The target, a tail fiber assembly protein from Chromobacteriaceae: MTIFYSAGTGGFYDSEIHGEGYPADVVQVEVSVYEALFRGQEAGKLIQSDGNGCPVLVDGPALSIEQQRQARIARCQGEIGRLETDQHRAVRELLTLMLGGAVPADALRTEAGQKLQQVDTAIARLRAMMERIGKAQTVTELDEVV

The starting design, an 83-residue minibinder: MEEPIPNRIAYAYGKAAIDGIPIEDPDVVKRRALITGPPDHDDVWRRTFVVRDYDADGEVIDRYRYTVTVAPDETVTIEEERL

The binder's first helix lies against the target's Phe38, Leu63 and the helical stretch from Gln67 to Arg82. Its first strand and the following loop meet the target's Phe12, Tyr13 and Tyr34, while its second strand reaches Asp14, Glu16 and Ile17. All structures and outcomes here are model predictions, not experimental results.

Each step mutates the incumbent, the best design so far. Mutated residues are always the binder's, and the partners they touch are the target's.

Step 1 changes arginine 8 to tyrosine, alanine 16 to methionine and glycine 20 to serine. Arg8 hydrogen-bonds to the backbone of Gly44 and Pro61, Ala16 rests on Ala74, and Gly20 grazes Gly81. Here's what the trio does: it lowers predicted affinity. No reliable pose emerges, perhaps because tyrosine cannot reproduce arginine's bonds or methionine crowds the helix.

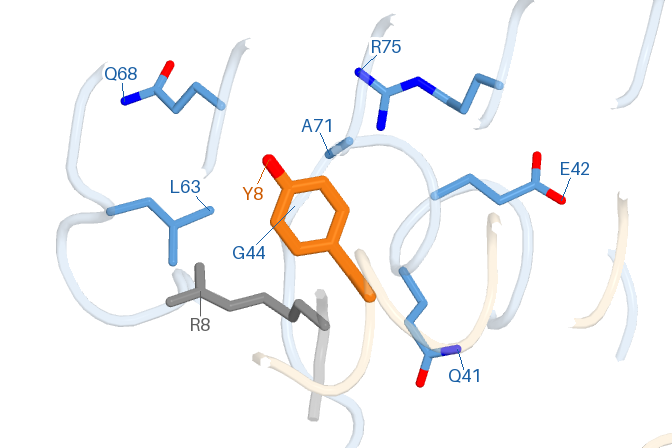
Arginine 8 to tyrosine near target Gln41, Gly44 and Leu63, with the old side chain gray, the new one orange and target residues blue. Here and below, any dashes link polar atoms that lie close in one sampled model; the text goes by what most predictions agree on, which may be fewer bonds.

Step 2 changes tyrosine 11 to histidine and isoleucine 35 to alanine. Both old residues pack on Phe38; Tyr11 also touches Glu42, and Ile35 makes a backbone hydrogen bond to Tyr34. The verdict is improved predicted binding, and this pair is carried forward. Of those contacts only Glu42 is lost, while binder Pro38 shifts toward target Thr9 and Gly11 and binder Glu74 bonds to target Gln70. Smaller side chains may seat better around Phe38.

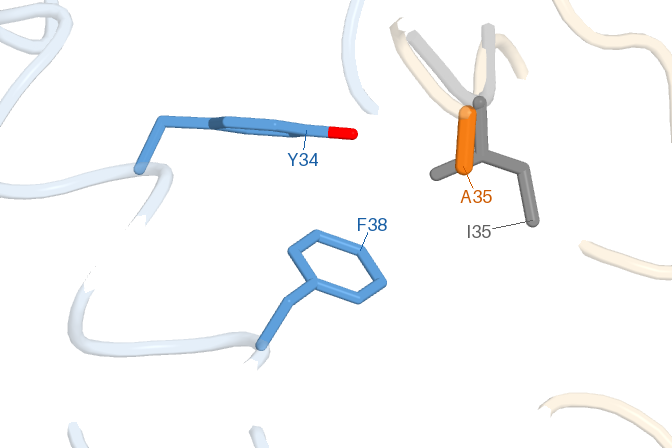
Isoleucine 35 to alanine, beside target Tyr34 and Phe38.

Step 3 changes asparagine 7 to histidine, alanine 16 to valine and arginine 52 to lysine. Asn7 brushes Gln41, Ala16 meets Ala74, and Arg52 forms salt bridges with Asp14 and Glu16. Modelled engagement of the target wanes sharply, and the pose becomes uncertain. Lysine may span two carboxylates less well, or branched valine may fit the helix poorly.

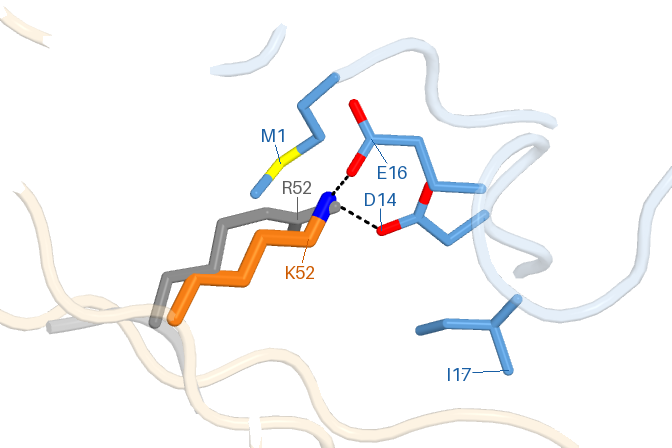
Arginine 52 to lysine, with target Met1, Asp14, Glu16 and Ile17.

Step 4 changes tyrosine 13 to lysine, valine 29 to alanine and leucine 83 to glycine. The originals touch Ala74, Arg89 (faintly) and Ile17, respectively. Together the mutations greatly lower predicted affinity. The variant has no dependable placement, and lost nonpolar packing is one possible cause.

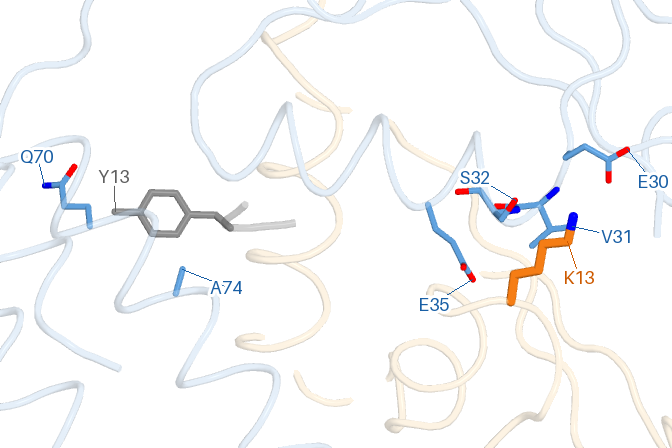
Tyrosine 13 to lysine, laid onto the earlier design's pose, with target residues including Gln70 and Ala74.

Step 5 changes glycine 37 to glutamine. Gly37 makes a backbone-to-backbone hydrogen bond with Phe12. The computed verdict is improved binding, giving a new incumbent. Gln37 keeps that bond and adds packing on Tyr13, which probably outweighs the loss of binder Glu74's bond to target Gln70.

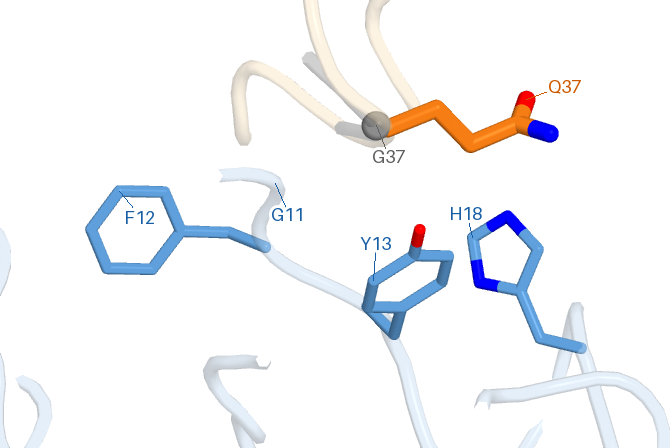
Glycine 37 to glutamine, with target Gly11, Phe12, Tyr13 and His18.

Step 6 changes isoleucine 21 to valine, alanine 33 to leucine and arginine 65 to lysine. Ile21 bonds through its backbone to Arg82, while Ala33 and Arg65 only skim Tyr34 and Ile17. Predicted engagement falls steeply, leaving no trustworthy pose. These few contacts do not explain why.

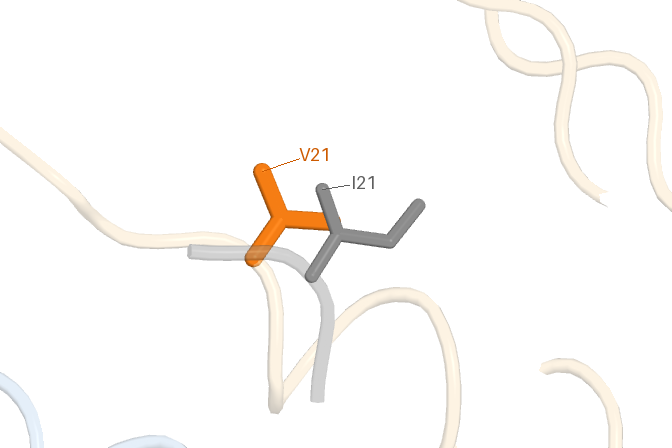
Isoleucine 21 to valine, with no target residue close enough to draw.

Step 7 changes arginine 31 to proline and arginine 52 to glutamate. Arg31 sits near the like-charged Arg82, and Arg52 pairs with Asp14 and Glu16. These mutations cut expected affinity drastically, and the binder finds no clear position. Glutamate would plausibly repel the acidic pair, and proline may disrupt the first strand.

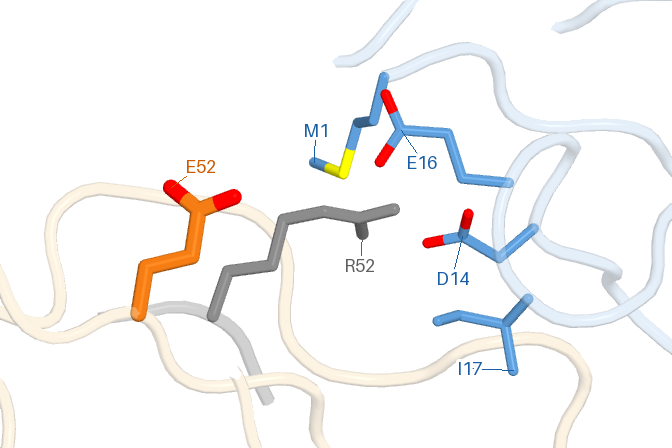
Arginine 52 to glutamate, laid onto the earlier design's pose, near target Asp14 and Glu16.

Step 8 changes isoleucine 9 to leucine, tyrosine 13 to leucine and leucine 34 to methionine. Ile9 packs on Leu63 and Gln67, Tyr13 now barely reaches Gln70 and Ala74, and Leu34 contacts Ile3, Asp14 and Tyr34. The verdict is stronger predicted binding, so all three stay. Leu9 trades Leu63 for Gln70 and Ala71, Leu13 remains peripheral, and Met34 adds Phe12 and Tyr13. Flexible methionine may fill this aromatic patch better, though its share of the gain is not isolated.

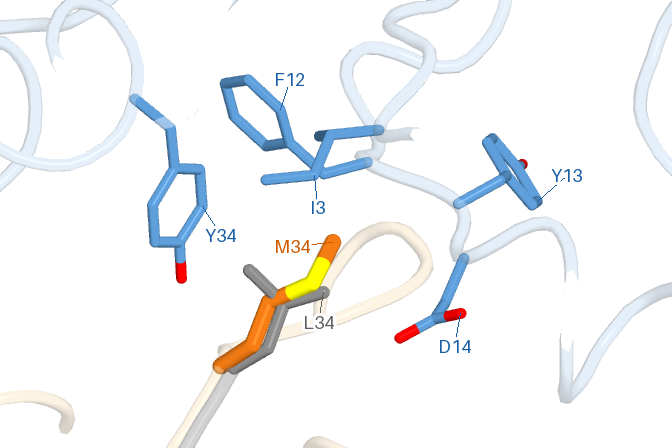
Leucine 34 to methionine, among target Ile3, Phe12, Tyr13, Asp14 and Tyr34.

Step 9 changes alanine 12 to arginine and arginine 32 to lysine. Ala12 sits against Ala71, and Arg32 forms a salt bridge with Glu35. Computed engagement weakens greatly. Lys32 keeps its bridge, while Arg12 leaves Ala71 and pairs with Glu42 close to the positive Arg75. Bulk and repulsion probably cost more than the new bridge returns.

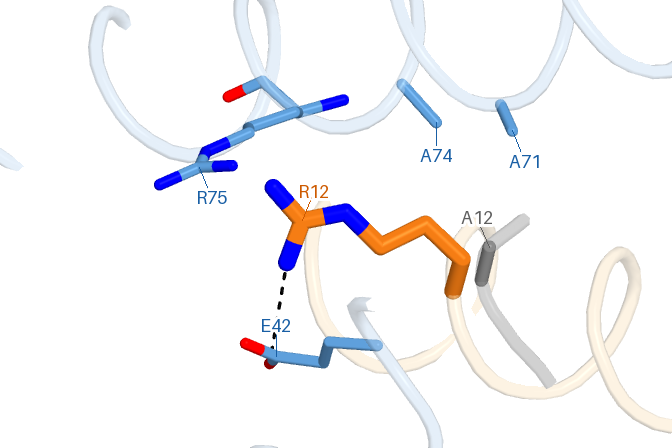
Alanine 12 to arginine, with target Glu42, Ala71, Ala74 and Arg75.

Step 10 changes glycine 20 to alanine, proline 26 to glutamate and glutamate 74 to asparagine. Gly20 grazes Gly78 and Gly81, Pro26 grazes Arg89, and Glu74 again hydrogen-bonds to Gln70. This set raises predicted affinity and becomes the incumbent. Ala20 still makes only light contact, Asn74 keeps the bond, and Glu26 gains a salt bridge with Arg92. That bridge may help, as may alanine's preference for helices.

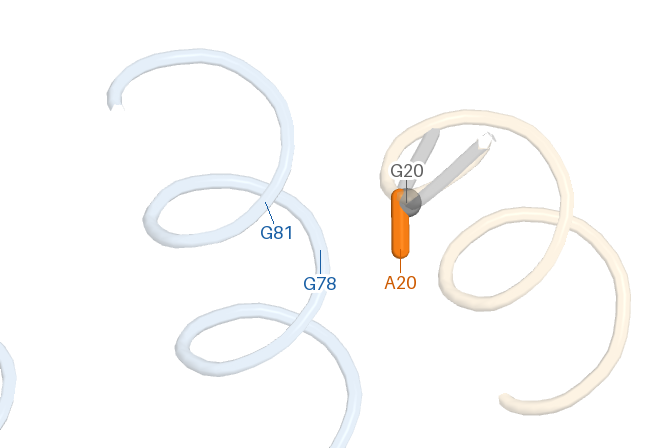
Glycine 20 to alanine, opposite target Gly78 and Gly81.

Step 11 changes arginine 8 to tyrosine, leucine 9 to isoleucine and glutamine 37 to glycine. Arg8 bonds to Gly44 and Pro61, Leu9 lies along Gln67, Gln70 and Ala71, and Gln37 packs on Tyr13 and His18. The modelled verdict is much reduced binding. No convincing pose remains, plausibly because both Arg8's bonds and Gln37's packing are removed.

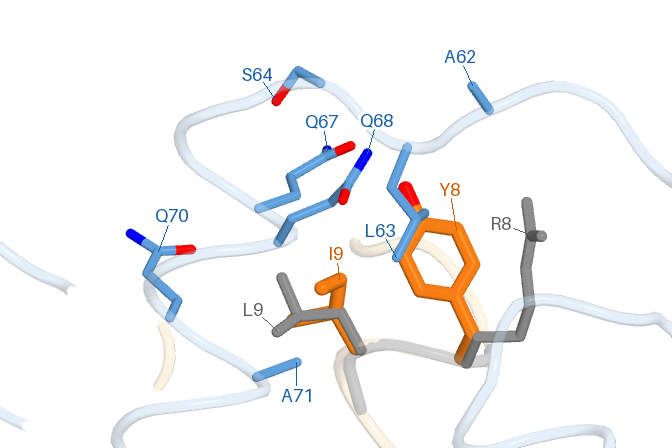
Arginine 8 to tyrosine and leucine 9 to isoleucine, laid onto the earlier design's pose, near target Leu63, Gln67 and Ala71.

Step 12 changes asparagine 7 to tyrosine, isoleucine 23 to lysine and proline 38 to alanine. Asn7 brushes Gln41, Ile23 packs on Arg82 with a backbone bond to Thr85, and Pro38 covers Thr9 and Gly11. Predicted engagement drops sharply, with the placement unresolved. Lysine may be repelled by Arg82, and losing proline may loosen the loop.

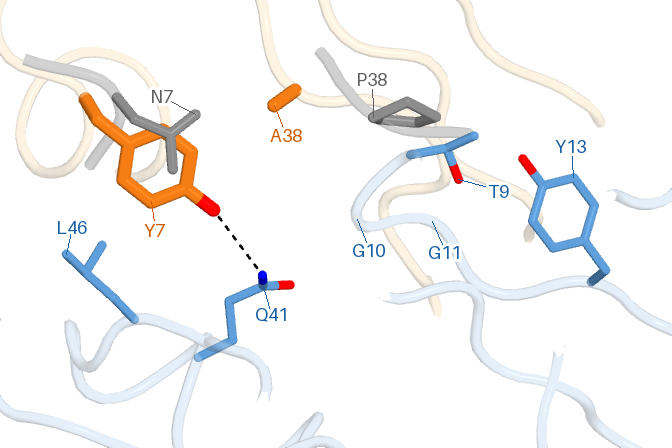
Proline 38 to alanine and asparagine 7 to tyrosine, with target residues including Thr9, Gly11 and Gln41.

Step 13 changes arginine 8 to glutamine and arginine 65 to leucine. Besides its bonds to Gly44 and Pro61, Arg8 packs on Gln41, Leu46 and Leu63; Arg65 skims Ile17. The pair lowers expected affinity. Gln8 loses Pro61 and Leu46, and Leu65 has no steady partner. Glutamine's shorter reach may contribute.

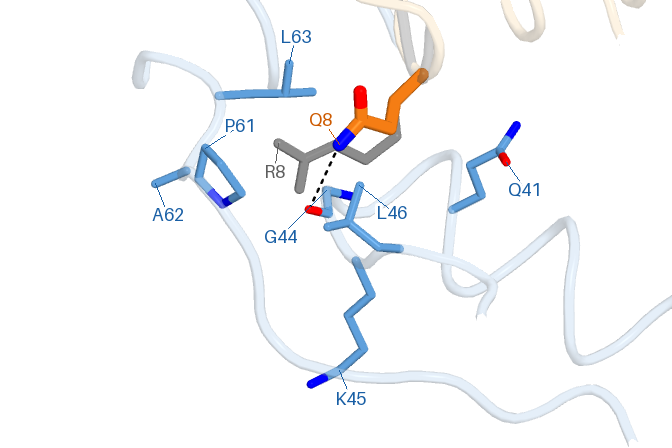
Arginine 8 to glutamine, with target Gln41, Gly44, Leu46, Pro61 and Leu63.

Step 14 changes proline 6 to tyrosine. Pro6 nestles against Leu63 and Gln67. The verdict is greatly reduced predicted binding. Tyr6 makes no lasting contact, and although binder Pro4 and Ile5 gain packing, Arg8 loses target Leu63 and Leu9 loses target Gln70. Compact, rigid proline probably positions the start of the helix.

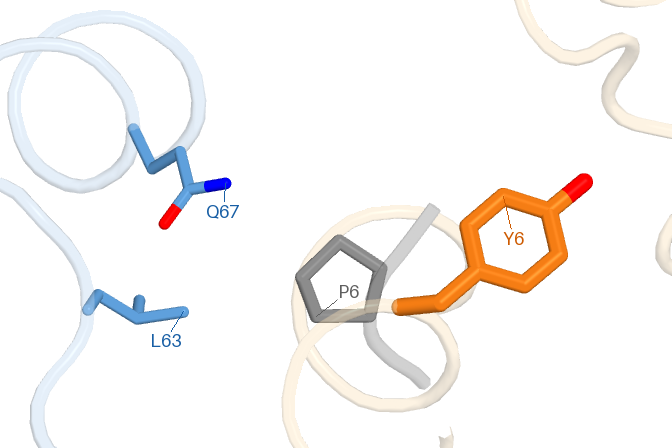
Proline 6 to tyrosine, beside target Leu63 and Gln67.

Step 15 changes arginine 8 to glutamine, alanine 16 to glycine and alanine 35 to proline. Arg8 holds Gly44 and Pro61, Ala16 meets Ala74, and Ala35 contacts Tyr34 and Phe38. Computed engagement wanes. Pro35 preserves its contacts, and this time Gln8 keeps both backbone partners, so reach cannot be the whole story. Gly16 hardly touches Ala74 and may also destabilize the helix.

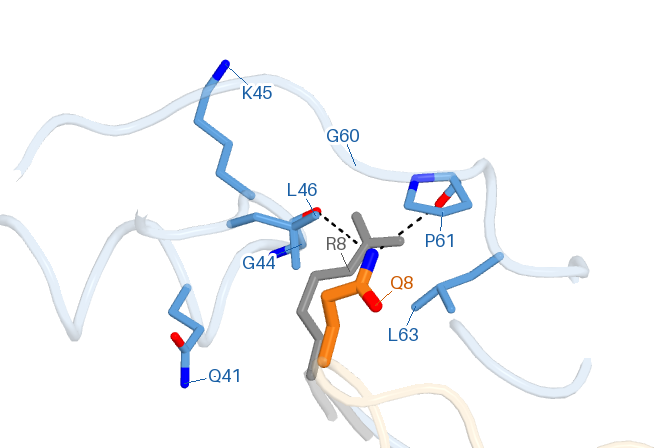
Arginine 8 to glutamine, with target residues including Gly44, Leu46, Pro61 and Leu63.

Step 16 changes leucine 9 to threonine, glutamine 37 to serine and asparagine 74 to glycine. Leu9 packs on Gln67, Gln70 and Ala71, Gln37 on Tyr13 and His18, and Asn74 bonds to Gln70. The combination lowers predicted affinity severely and yields no credible pose. Shortening three contacting side chains likely removes too much support.

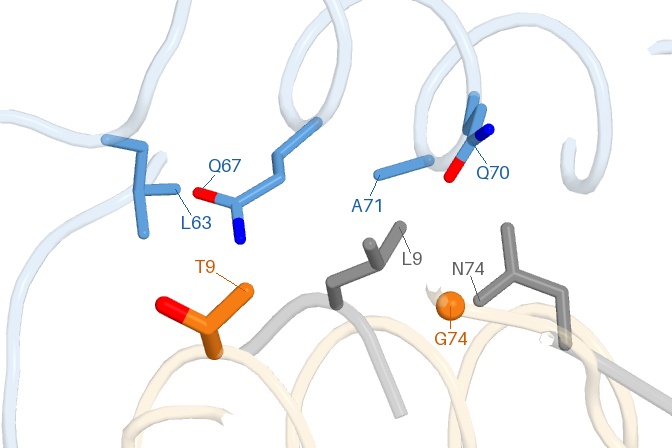
Leucine 9 to threonine and asparagine 74 to glycine, near target Leu63, Gln67, Gln70 and Ala71.

The best design carries the mutations of steps 2, 5, 8 and 10. It has a confidently modelled interface and is predicted to bind far better than the start.

Its sequence: MEEPIPNRLAHALGKAAIDAIPIEDEDVVKRRAMATQPPDHDDVWRRTFVVRDYDADGEVIDRYRYTVTVAPDNTVTIEEERL

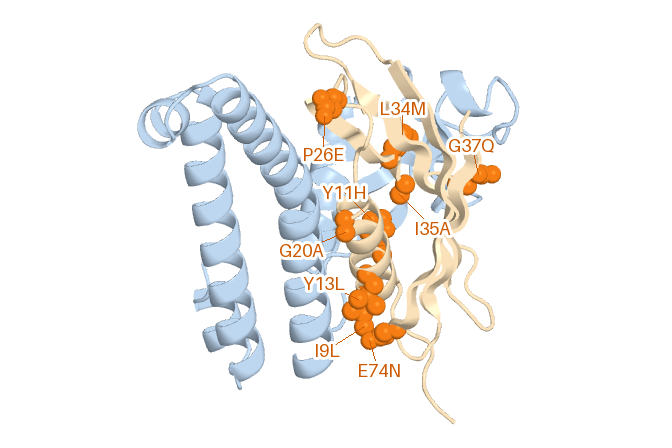
The final complex, target pale blue and binder pale orange, with side chains that differ from the start as orange spheres.

The predictions favor a close-fitting first helix: Pro6 and Leu9 along the target's Leu63 to Ala71, Arg8 bonding to the backbone of target Gly44 and Pro61, and alanines at 12 and 16 facing target Ala71 and Ala74. They also favor modest side chains at 11 and 35 around target Phe38, methionine at 34 in the aromatic patch, and glutamine at 37 against target Tyr13. Charges do best when complementary, with binder Arg52 at target Asp14 and Glu16, and binder Glu26 at target Arg92.

The computed results argue against tyrosine at 6, replacing Arg8, Ala16 or Arg52, and placing positive side chains beside target Arg75 or Arg82. Only positions 6 and 37 are tested alone, so the other preferences are inferences from combined mutations.